Mutating an antibody Fv against a TipAS antibiotic-recognition domain

Target, a TipAS antibiotic-recognition domain-containing protein from Coriobacteriia: MKPQDAFEQLKREGLEGFEREYGQEARERYGDAAIEQANQRMMALTKDEWDAKELLEESIKVQLRLAMATGDPASAESNELARMHERWIAIHWGPVMRRRHI

Starting Fv: VH: EVQLVESGGGLVQPGGSLRLSCATSGYTYSVRSMHWMRQAPGKGLEWVAGIYTLTGSTSYADSVKGRFTISVDKSKNTLYLQMNSLRAEDTAVYYCARVERRAFGFLDDALDVWGQGTLVTVSS VL: DIQMTQSPSSLSASVGDRVTITCRASQDVLNDLNWYQQKPGKAPKLLIYYASRLQSGVPSRFSGSGSGTDYTLTISSLQPEDFATYYCQQAFFTTWTFGAGTKVEIK

Predicted structure:
């Protein structure tokens, strides 16, 4: 199996797993249209964009540990975490959904 | 269909060295990280070391830091654990395991495929 | 390193009983907590990840719950094949930690 085919299979299997495990709850909370748009966004990601998303998620985990160690939600570490989280939301939800959340 | 097979276990004297291997079907895009665990006879599980495939980042339990090295050879689809300065307390069954990527997960690393283990005995 | 405290260390129960096993982390692990089953002479098997998500192929009688520092594995109706040792494990921090295990014996 070529690497690009393995990547596309990962996306399909992941979307199926998400719908099975979380789909009803997510649709009840955010509406069908929002979930379909988020799914389409995720399926449209390139391998490079997906790798960047994975790196951001790992970086957020590191930043979570740093912010927790300060014990201060107003720390520089906590402010950076918030910025990273906003970038993560933008990948999954896009600019339109960000405006609705703000 | 994914299998992990450990090898390289055996009897070694204190202060000796041993290299464990974990053969896999490959470092496919679906593998997020690879890990070594160990279990001393009659005891619980202990995490030993991990390596993250995207960055090559490694981490180690304090009990093995400076003595053990985790590495991967992607061309051979093989995870390694180089064990130096072995001690009697390193006697255990050593397992390799992997974490699969999940498309929509965050904070969801879990060891979802394990090998069957290889025994390392450190004894005079 | 994060300490993971499991209780009880062992228990005996009858087929059909509801079994609960607890795991306490020395710090908040943000639900990045997994449960494994291990039978004698076998490799561990993943049951639950992210505190409450059931791994594919695991029977629905297994469930996980909890948050923060306190987590629970529940077997709703114990079966003969559930005789095993159960481990919790946190994956949030750089170094990963297993609990000491809980041995479940069938009466």
């Amino acid at each position: 199996m070529k690497p690009q085919d393995a990547f596309e299979q990962l996306k399909r299997e992941g979307l199926e797993g998400f719908e099975r495990e979380y789909g009803q709850e997510a649709r009840e909370r955010y509406g069908d249209a929002a979930i379909e748009q988020a799914n389409q966004r995720m399926m449209a990601l390139t391998k490079d964009e997906w790798d960047a998303k994975e790196l951001l998620e790992e970086s957020i985990k590191v930043q979570l540990r740093l912010a927790m160690a300060t014990g201060d939600p107003a720390s520089a570490e906590s402010n950076e975490l918030a910025r990273m989280h906003e970038r993560w939301i933008a990948i999954h939800w896009g600019p339109v959904m960000r405006r609705r959340h703000i | 269909e994914v299998q992990l097979v450990e090898s390289g276990g055996g009897l070694v004297q204190p202060g000796g060295s041993l290299r464990l291997s974990c053969a896999t079907s490959g470092y496919t895009y679906s593998v997020r990280s690879m890990h070594w665990m160990r279990q001393a006879p009659g005891k619980g599980l202990e995490w030993v070391a991990g390596i993250y495939t995207l960055t090559g980042s490694t981490s180690y339990a304090d009990s093995v830091k400076g003595r053990f090295t985790i590495s991967v050879d992607k061309s051979k689809n093989t995870l390694y654990l180089q064990m130096n300065s072995l001690r009697a307390e390193d006697t255990a069954v050593y397992y390799c395991a992997r974490v699969e990527r999940r498309a929509f997960g965050f904070l969801d690393d879990a060891l979802d495929v394990w090998g069957q283990g290889t025994l390392v005995t450190v004894s005079s | 390193d994060i300490q993971m405290t499991q209780s009880p260390s062992s228990l005996s129960a009858s087929v059909g009983d509801r079994v609960t096993i607890t795991c306490r982390a020395s710090q908040d692990v943000l639900n990045d907590l997994n449960w494994y089953q291990q039978k004698p002479g076998k490799a561990p098997k993943l049951l639950i990840y992210y505190a409450s998500r059931l791994q594919s192929g695991v029977p629905s009688r297994f469930s996980g719950s909890g948050s923060g520092t306190d987590y629970t594995l529940t077997i709703s109706s114990l079966q003969p094949e559930d005789f095993a040792t159960y481990y919790c494990q946190q994956a949030f921090f750089t170094t990963w930690t297993f609990g000491a295990g809980t041995k479940v014996e069938i009466k």

The site was helical and mixed hydrophobic patches with many charges. At the start, the heavy CDR-H3 loop touched the target around Phe18, Met42 and Lys61, CDR-H1 lay near Leu10 and Asp51, and the light chain met Tyr22 and the stretch from Lys61 to Met68. Numbering is sequential along each chain. Antibody residues are labelled heavy or light, and unlabelled residues belong to the target. All structures and binding effects described here came from computer prediction, with none measured in a laboratory.

Trial 1. Heavy p.Arg101Asn/p.Asp109Trp with light p.Phe92Trp scored far below the starting design. Heavy Arg101 had formed a salt bridge with Asp51, heavy Asp109 had paired with Lys61, and light Phe92 had rested against Lys61, Leu64, Arg65 and Met68. The variant could not be placed reliably. Removing charge partners while adding bulk was a plausible cause, but the mutations could not be judged separately.

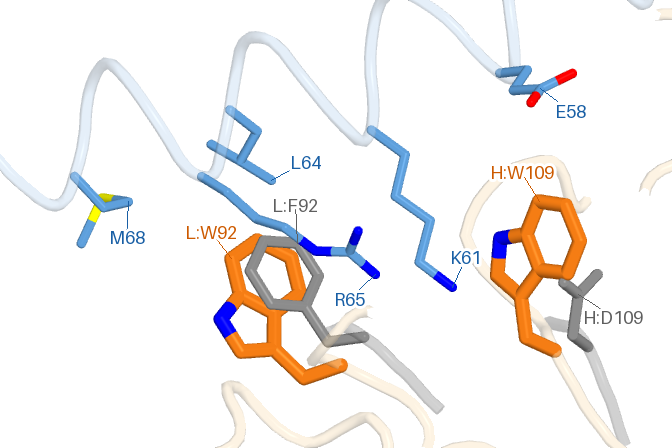
Light p.Phe92Trp and heavy p.Asp109Trp near Glu58, Lys61, Leu64, Arg65 and Met68, with old side chains gray, new ones orange and target residues blue. Each close-up shows one of several predicted models, with close polar atoms joined by dashes; the discussion ignores those that don't recur across predictions.

Trial 2. With heavy p.Gly105Ile, computed binding went up. The glycine had only grazed Glu57, whereas isoleucine packed against Phe18 and Tyr22, probably giving those rings a hydrophobic partner that glycine could not supply. The pose also moved: heavy Ser30 gained a backbone hydrogen bond to Glu13, heavy Tyr29 exchanged Phe7 and Asp51 for Met1 and Gln9, and heavy Arg32 lost its salt bridge to Glu54. This design became the running best.

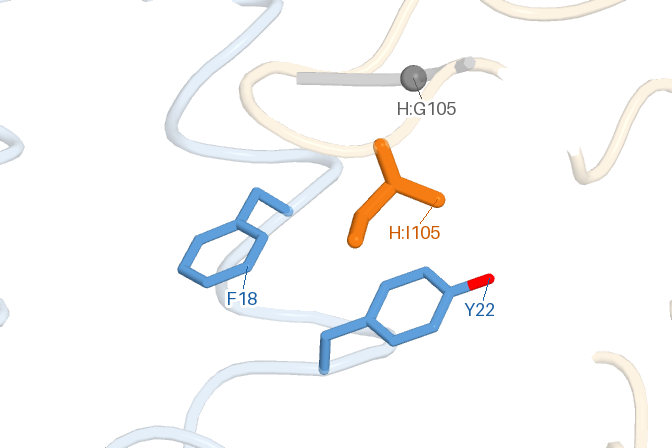
Heavy p.Gly105Ile beside Phe18 and Tyr22.

Trial 3. Heavy p.Phe106Asn was a far poorer predicted binder than the running best. The phenylalanine had lain against Glu57, Ile60, Lys61 and Trp88, with its backbone hydrogen bonded to Lys61. Asparagine held no lasting contact, and the pose shifted. A small polar amide presumably could not cover the hydrophobic surface of Ile60 and Trp88, and new polar contacts to Lys61 from other residues did not compensate.

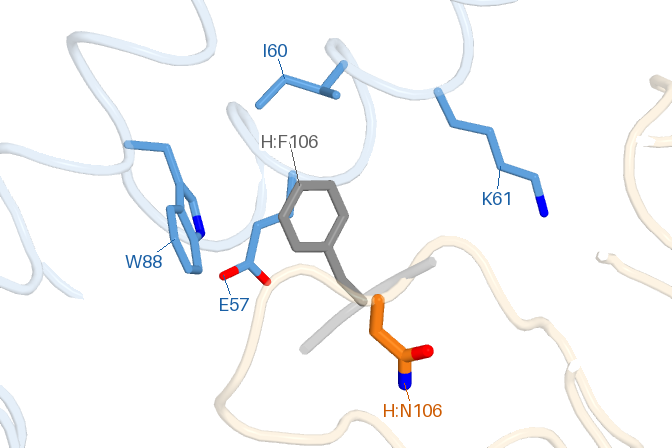
Heavy p.Phe106Asn with Glu57, Ile60, Lys61 and Trp88.

Trial 4. Heavy p.Phe104Tyr/p.Phe106His with light p.Thr94Ile ranked much lower, and no dependable pose emerged. In the running best, heavy Phe104 sat in a pocket formed by Leu15, Phe18, Ala38, Asn39, Met42, His92 and Trp93. The variant made both that ring and heavy Phe106 more polar, and it removed the hydroxyl of light Thr94, which had hydrogen bonded to Arg65. Any of these changes could have contributed.

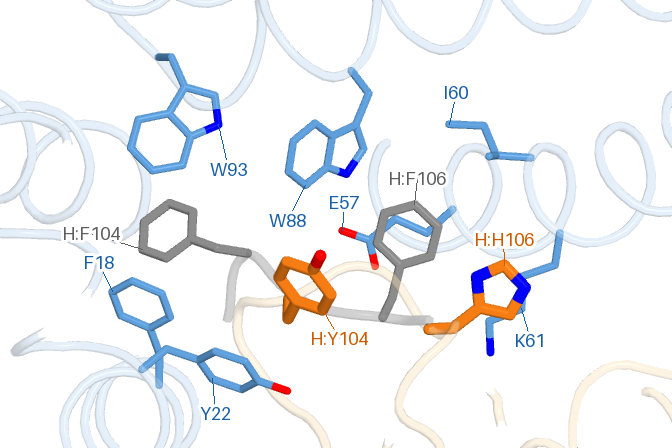
Heavy p.Phe104Tyr/p.Phe106His laid onto the earlier design's pose, among Phe18, Tyr22, Glu57, Ile60, Lys61, Trp88 and Trp93.

Trial 5. Predicted affinity fell sharply with heavy p.Tyr52Trp/p.Ile105Leu/p.Asp109Gly. Heavy Leu105 still reached Tyr22 but no longer Phe18, and heavy Gly109 gave up the salt bridge to Lys61. Heavy Trp52 only brushed Glu58, much as the tyrosine had. Thinner aromatic packing and the missing charge were both reasonable suspects, though neither was tested alone.

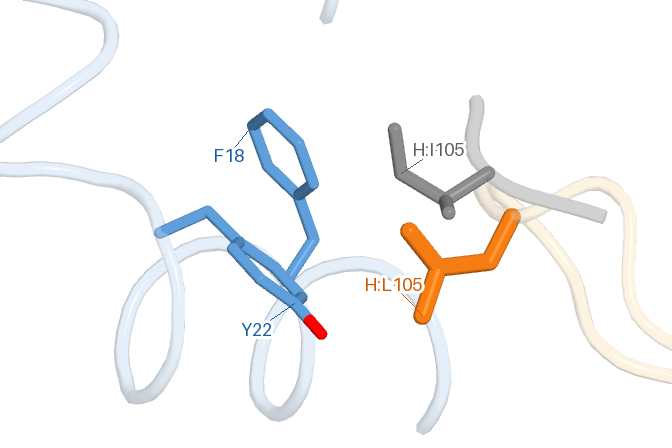
Heavy p.Ile105Leu next to Phe18 and Tyr22.

Trial 6. Light p.Arg53His sent computed binding steeply down. The arginine had packed on Tyr22, hydrogen bonded to the backbone of Glu21 and formed a salt bridge with Glu25. Histidine stayed against Tyr22 and made a hydrogen bond to it, but lost both glutamates. Being shorter and mostly uncharged, it was probably a weak match for this acidic stretch.

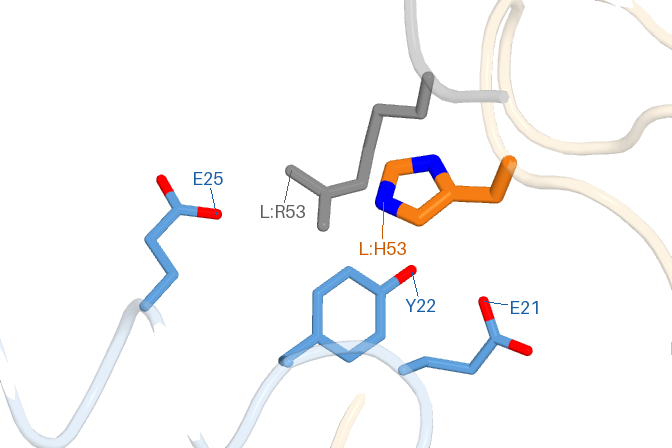
Light p.Arg53His with Glu21, Tyr22 and Glu25.

Trial 7. Heavy p.Phe104Tyr/p.Asp108Ile with light p.Phe92Trp scored far below the running best. Heavy Tyr104 stayed in the pocket and added hydrogen bonds to Asn39 and the backbone of Ala38 and Asn39, while trading Trp93 for Trp88. Heavy Ile108 lost the aspartate's hydrogen bond to Tyr22. Light Trp92 kept its contacts with Leu64 and Arg65 and also reached Lys61. The added contacts did not rescue the combination, and the cost could not be assigned to one mutation.

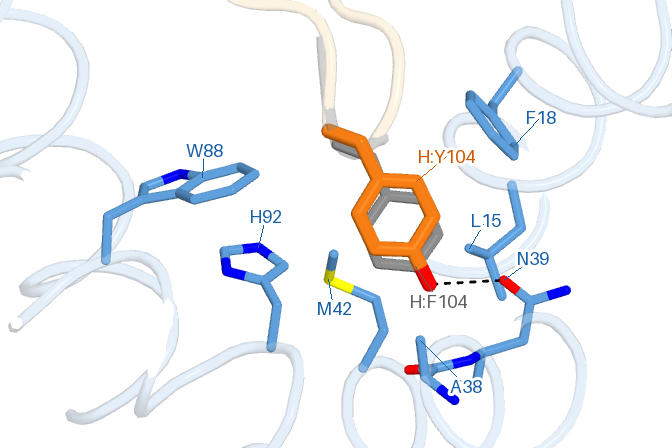
Heavy p.Phe104Tyr among Leu15, Phe18, Ala38, Asn39, Met42, Trp88 and His92.

Trial 8. Light p.Arg53Tyr also ranked much lower. Tyrosine kept the packing on Tyr22 but lost the links to Glu21 and Glu25, and the pose changed. Together with the histidine result, this suggested that touching Tyr22 was not enough and that the position needed arginine's reach and positive charge.

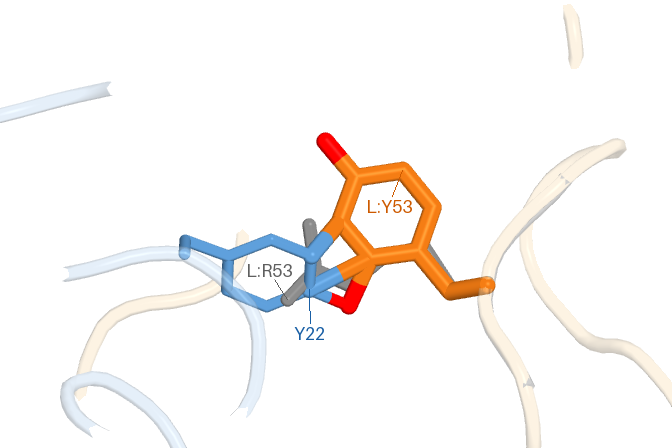
Light p.Arg53Tyr beside Tyr22, with the old binder laid onto the new pose.

Trial 9. Predicted affinity rose with heavy p.Ser33Tyr/p.Phe106Tyr and light p.Ala91Ser. Heavy Ser33 had made no stable contact, but the longer tyrosine hydrogen bonded to Glu58. Heavy Tyr106 kept the packing on Glu57, Ile60, Lys61 and Trp88, without the earlier backbone hydrogen bond. Light position 91 had no steady partner before or after. Elsewhere, heavy Arg32 gained a salt bridge to Asp51, though it also came close to the like charge of Lys47, and heavy Ser30 let go of Glu13. The Glu58 bond was an appealing explanation, but it was not isolated. All three mutations were carried into the new running best.

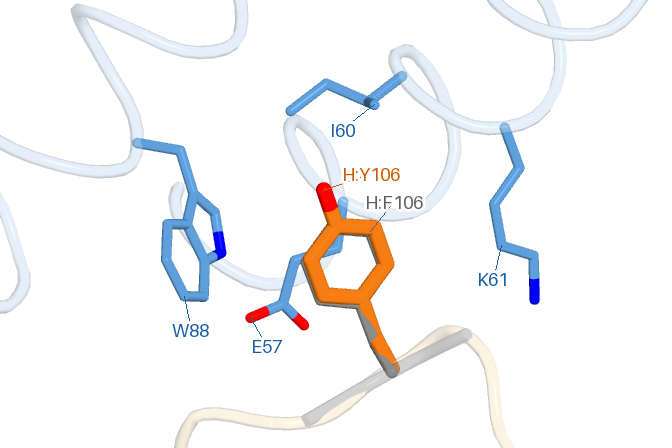
Heavy p.Phe106Tyr against Glu57, Ile60, Lys61 and Trp88.

Trial 10. Heavy p.Tyr52Asn made a much poorer predicted binder. By this stage heavy Tyr52 was hydrogen bonded to Glu54 and packed on Glu58. Asparagine hardly reached Glu58 and lost Glu54, and the salt bridges from heavy Arg32 to Asp51 and heavy Glu100 to Arg20 also disappeared. The amide was probably too short to replace a ring that both covered the helix and delivered a hydroxyl to it.

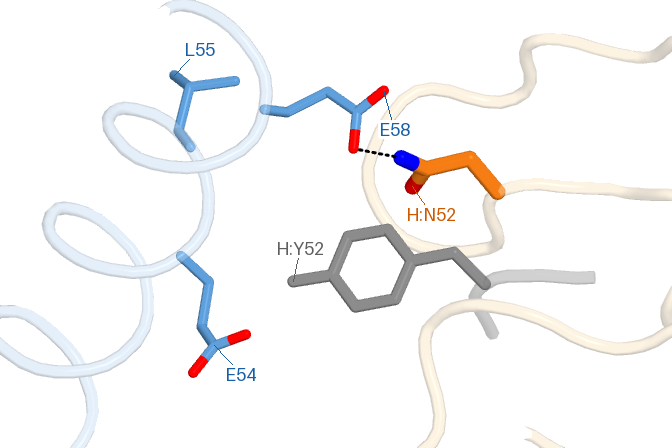
Heavy p.Tyr52Asn near Glu54, Leu55 and Glu58.

Trial 11. Computed binding went down with heavy p.Asp108Tyr and light p.Leu30Ile/p.Phe93Met. Light Ile30 preserved the packing on Leu64 and Met68, and light Met93 settled against Arg65, which the phenylalanine had only skimmed. Heavy Tyr108, however, lost the hydrogen bond to Tyr22, while heavy Arg102 and heavy Ile105 came away from Phe18 and heavy Phe104 from Met42. A disturbed CDR-H3 seemed the likeliest cause, although the light mutations could not be excluded.

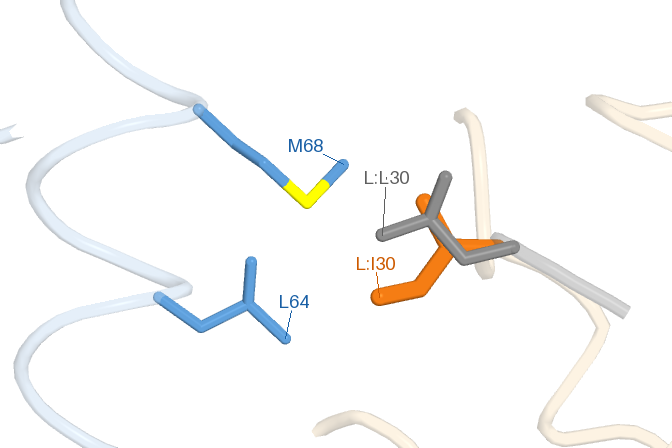
Light p.Leu30Ile with Leu64 and Met68.

Trial 12. Light p.Leu30Ala scored far below the running best and left the placement of the Fv uncertain. The leucine had covered Leu64 and Met68. Since isoleucine had kept those contacts in the previous trial, the simplest inference was that this hydrophobic patch needed more side chain than a methyl group.

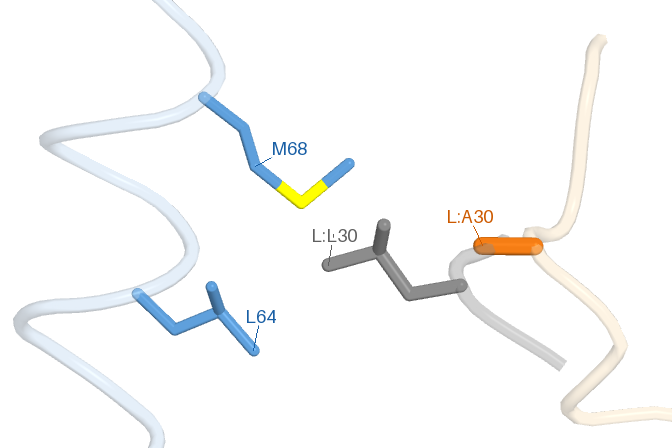
Light p.Leu30Ala facing Leu64 and Met68.

Trial 13. Heavy p.Phe104Leu with light p.Leu30Tyr/p.Phe92Gly ranked far lower, again without a trustworthy pose. It replaced the ring in the pocket around Phe18 and Trp93 with a smaller side chain. It also remodelled the cover over Leu64 and Met68, enlarging light Leu30 and stripping away the ring of light Phe92. With both hydrophobic regions altered, their shares of the loss remained unknown.

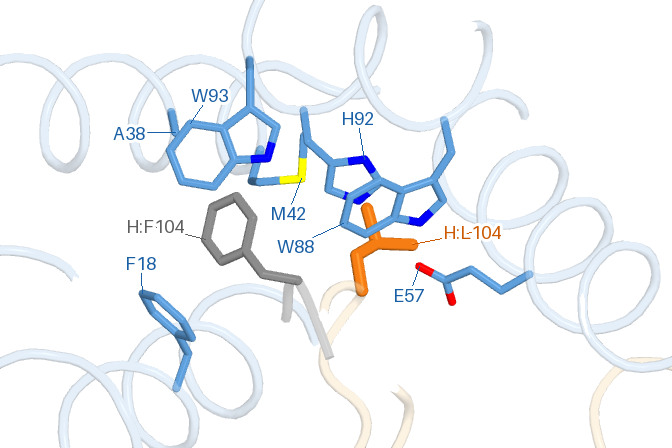
Heavy p.Phe104Leu laid onto the earlier design's pose, among Phe18, Ala38, Met42, Glu57, Trp88, His92 and Trp93.

Trial 14. With light p.Phe93Thr, predicted affinity fell a long way and no convincing complex was obtained. The phenylalanine had made only marginal contact with Arg65, so its target contacts did not explain the result. It may have helped shape CDR-L3, whose neighbouring residues held Arg65.

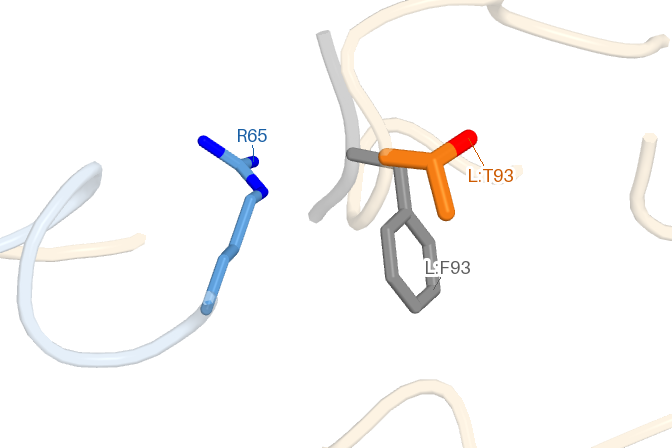
Light p.Phe93Thr near Arg65.

Trial 15. Heavy p.Tyr29Met was a far poorer predicted binder, with no well-defined pose. The tyrosine had packed against Ala6, Phe7 and Leu10 near the target's N terminus. Methionine is hydrophobic too, so the result hinted that a broad, rigid ring mattered on this patch.

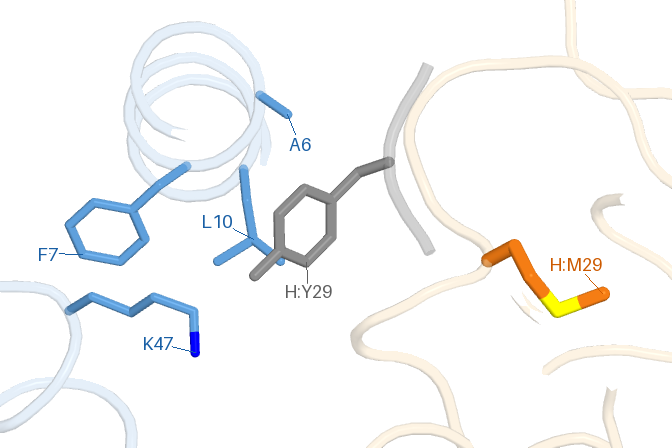
Heavy p.Tyr29Met laid onto the earlier design's pose, with Ala6, Phe7, Leu10 and Lys47.

Trial 16. Computed binding dropped heavily with heavy p.Arg102Tyr, and the model could not settle on a placement. The arginine had lain along Gly17, Phe18 and Glu21, close to the like charge of Arg20. Removing that possible repulsion brought no net benefit. Perhaps a flexible, positive side chain suited the surface beside Glu21 better than a stiff ring.

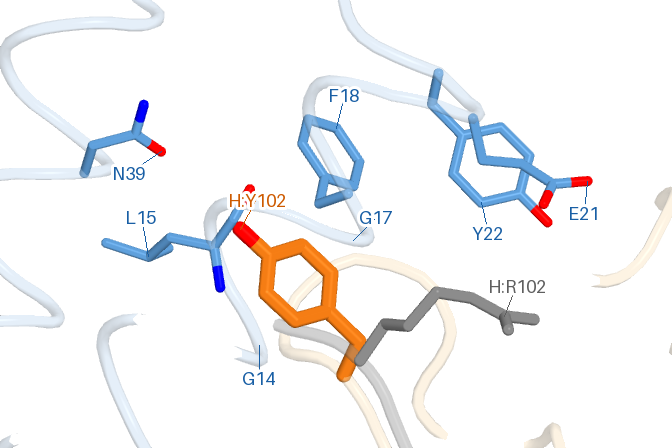
Heavy p.Arg102Tyr with Gly14, Leu15, Gly17, Phe18, Glu21, Tyr22 and Asn39.

Trial 17. Heavy p.Thr28Ser/p.Tyr106Phe with light p.Asp32Ser scored about level with the running best, which was kept. Heavy Phe106 packed on the same residues as the tyrosine, suggesting that the ring mattered more than its hydroxyl. Heavy Thr28 had only brushed Gln9 and Glu13, and its replacement made no steady contact. Light position 32 was unengaged either way, while light Phe93 moved against Arg65.

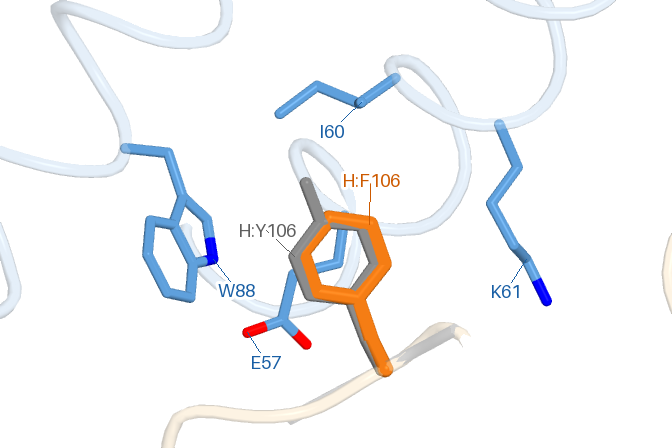
Heavy p.Tyr106Phe against Glu57, Ile60, Lys61 and Trp88.

The best design overall came from trial 9 and carried heavy p.Ser33Tyr/p.Gly105Ile/p.Phe106Tyr with light p.Ala91Ser. It ranked far higher than the start in predicted binding, and its interface was modelled with confidence.

Final Fv: VH: EVQLVESGGGLVQPGGSLRLSCATSGYTYSVRYMHWMRQAPGKGLEWVAGIYTLTGSTSYADSVKGRFTISVDKSKNTLYLQMNSLRAEDTAVYYCARVERRAFIYLDDALDVWGQGTLVTVSS VL: DIQMTQSPSSLSASVGDRVTITCRASQDVLNDLNWYQQKPGKAPKLLIYYASRLQSGVPSRFSGSGSGTDYTLTISSLQPEDFATYYCQQSFFTTWTFGAGTKVEIK

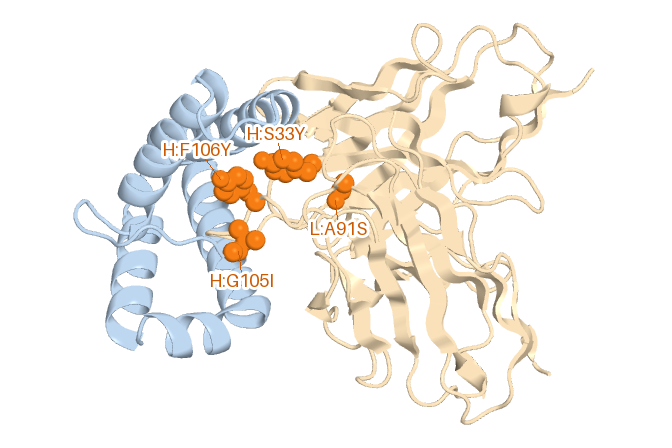
The whole final complex, with the target pale blue, the binder pale orange and the side chains that differ from the start shown as orange spheres.

Taken together, the predictions favored a hydrophobic stretch at the centre of CDR-H3: isoleucine at heavy 105 against Phe18 and Tyr22, and phenylalanine or tyrosine at heavy 106 against Ile60 and Trp88. Heavy Phe104 filled the neighbouring pocket, and every variant that replaced it ranked lower, although all carried other mutations. Further out, the predictions favored a ring at heavy 29 for Ala6, Phe7 and Leu10, and a leucine-sized side chain at light 30, beside light Phe92, for Leu64 and Met68.

On the acidic surfaces, they favored long side chains able to donate hydrogen bonds: arginine at light 53 for Glu21 and Glu25, arginine at heavy 102 beside Glu21, and tyrosine at heavy 52 for Glu54 and Glu58. Heavy Tyr33 with Glu58, heavy Asp108 with Tyr22 and heavy Asp109 with Lys61 also looked worth keeping, on the weaker evidence of combined mutations. The changes to avoid, by these predictions, were shrinking the side chains on the hydrophobic patches, swapping either arginine for a ring, and assuming that a lightly contacting residue such as light Phe93 was free to change.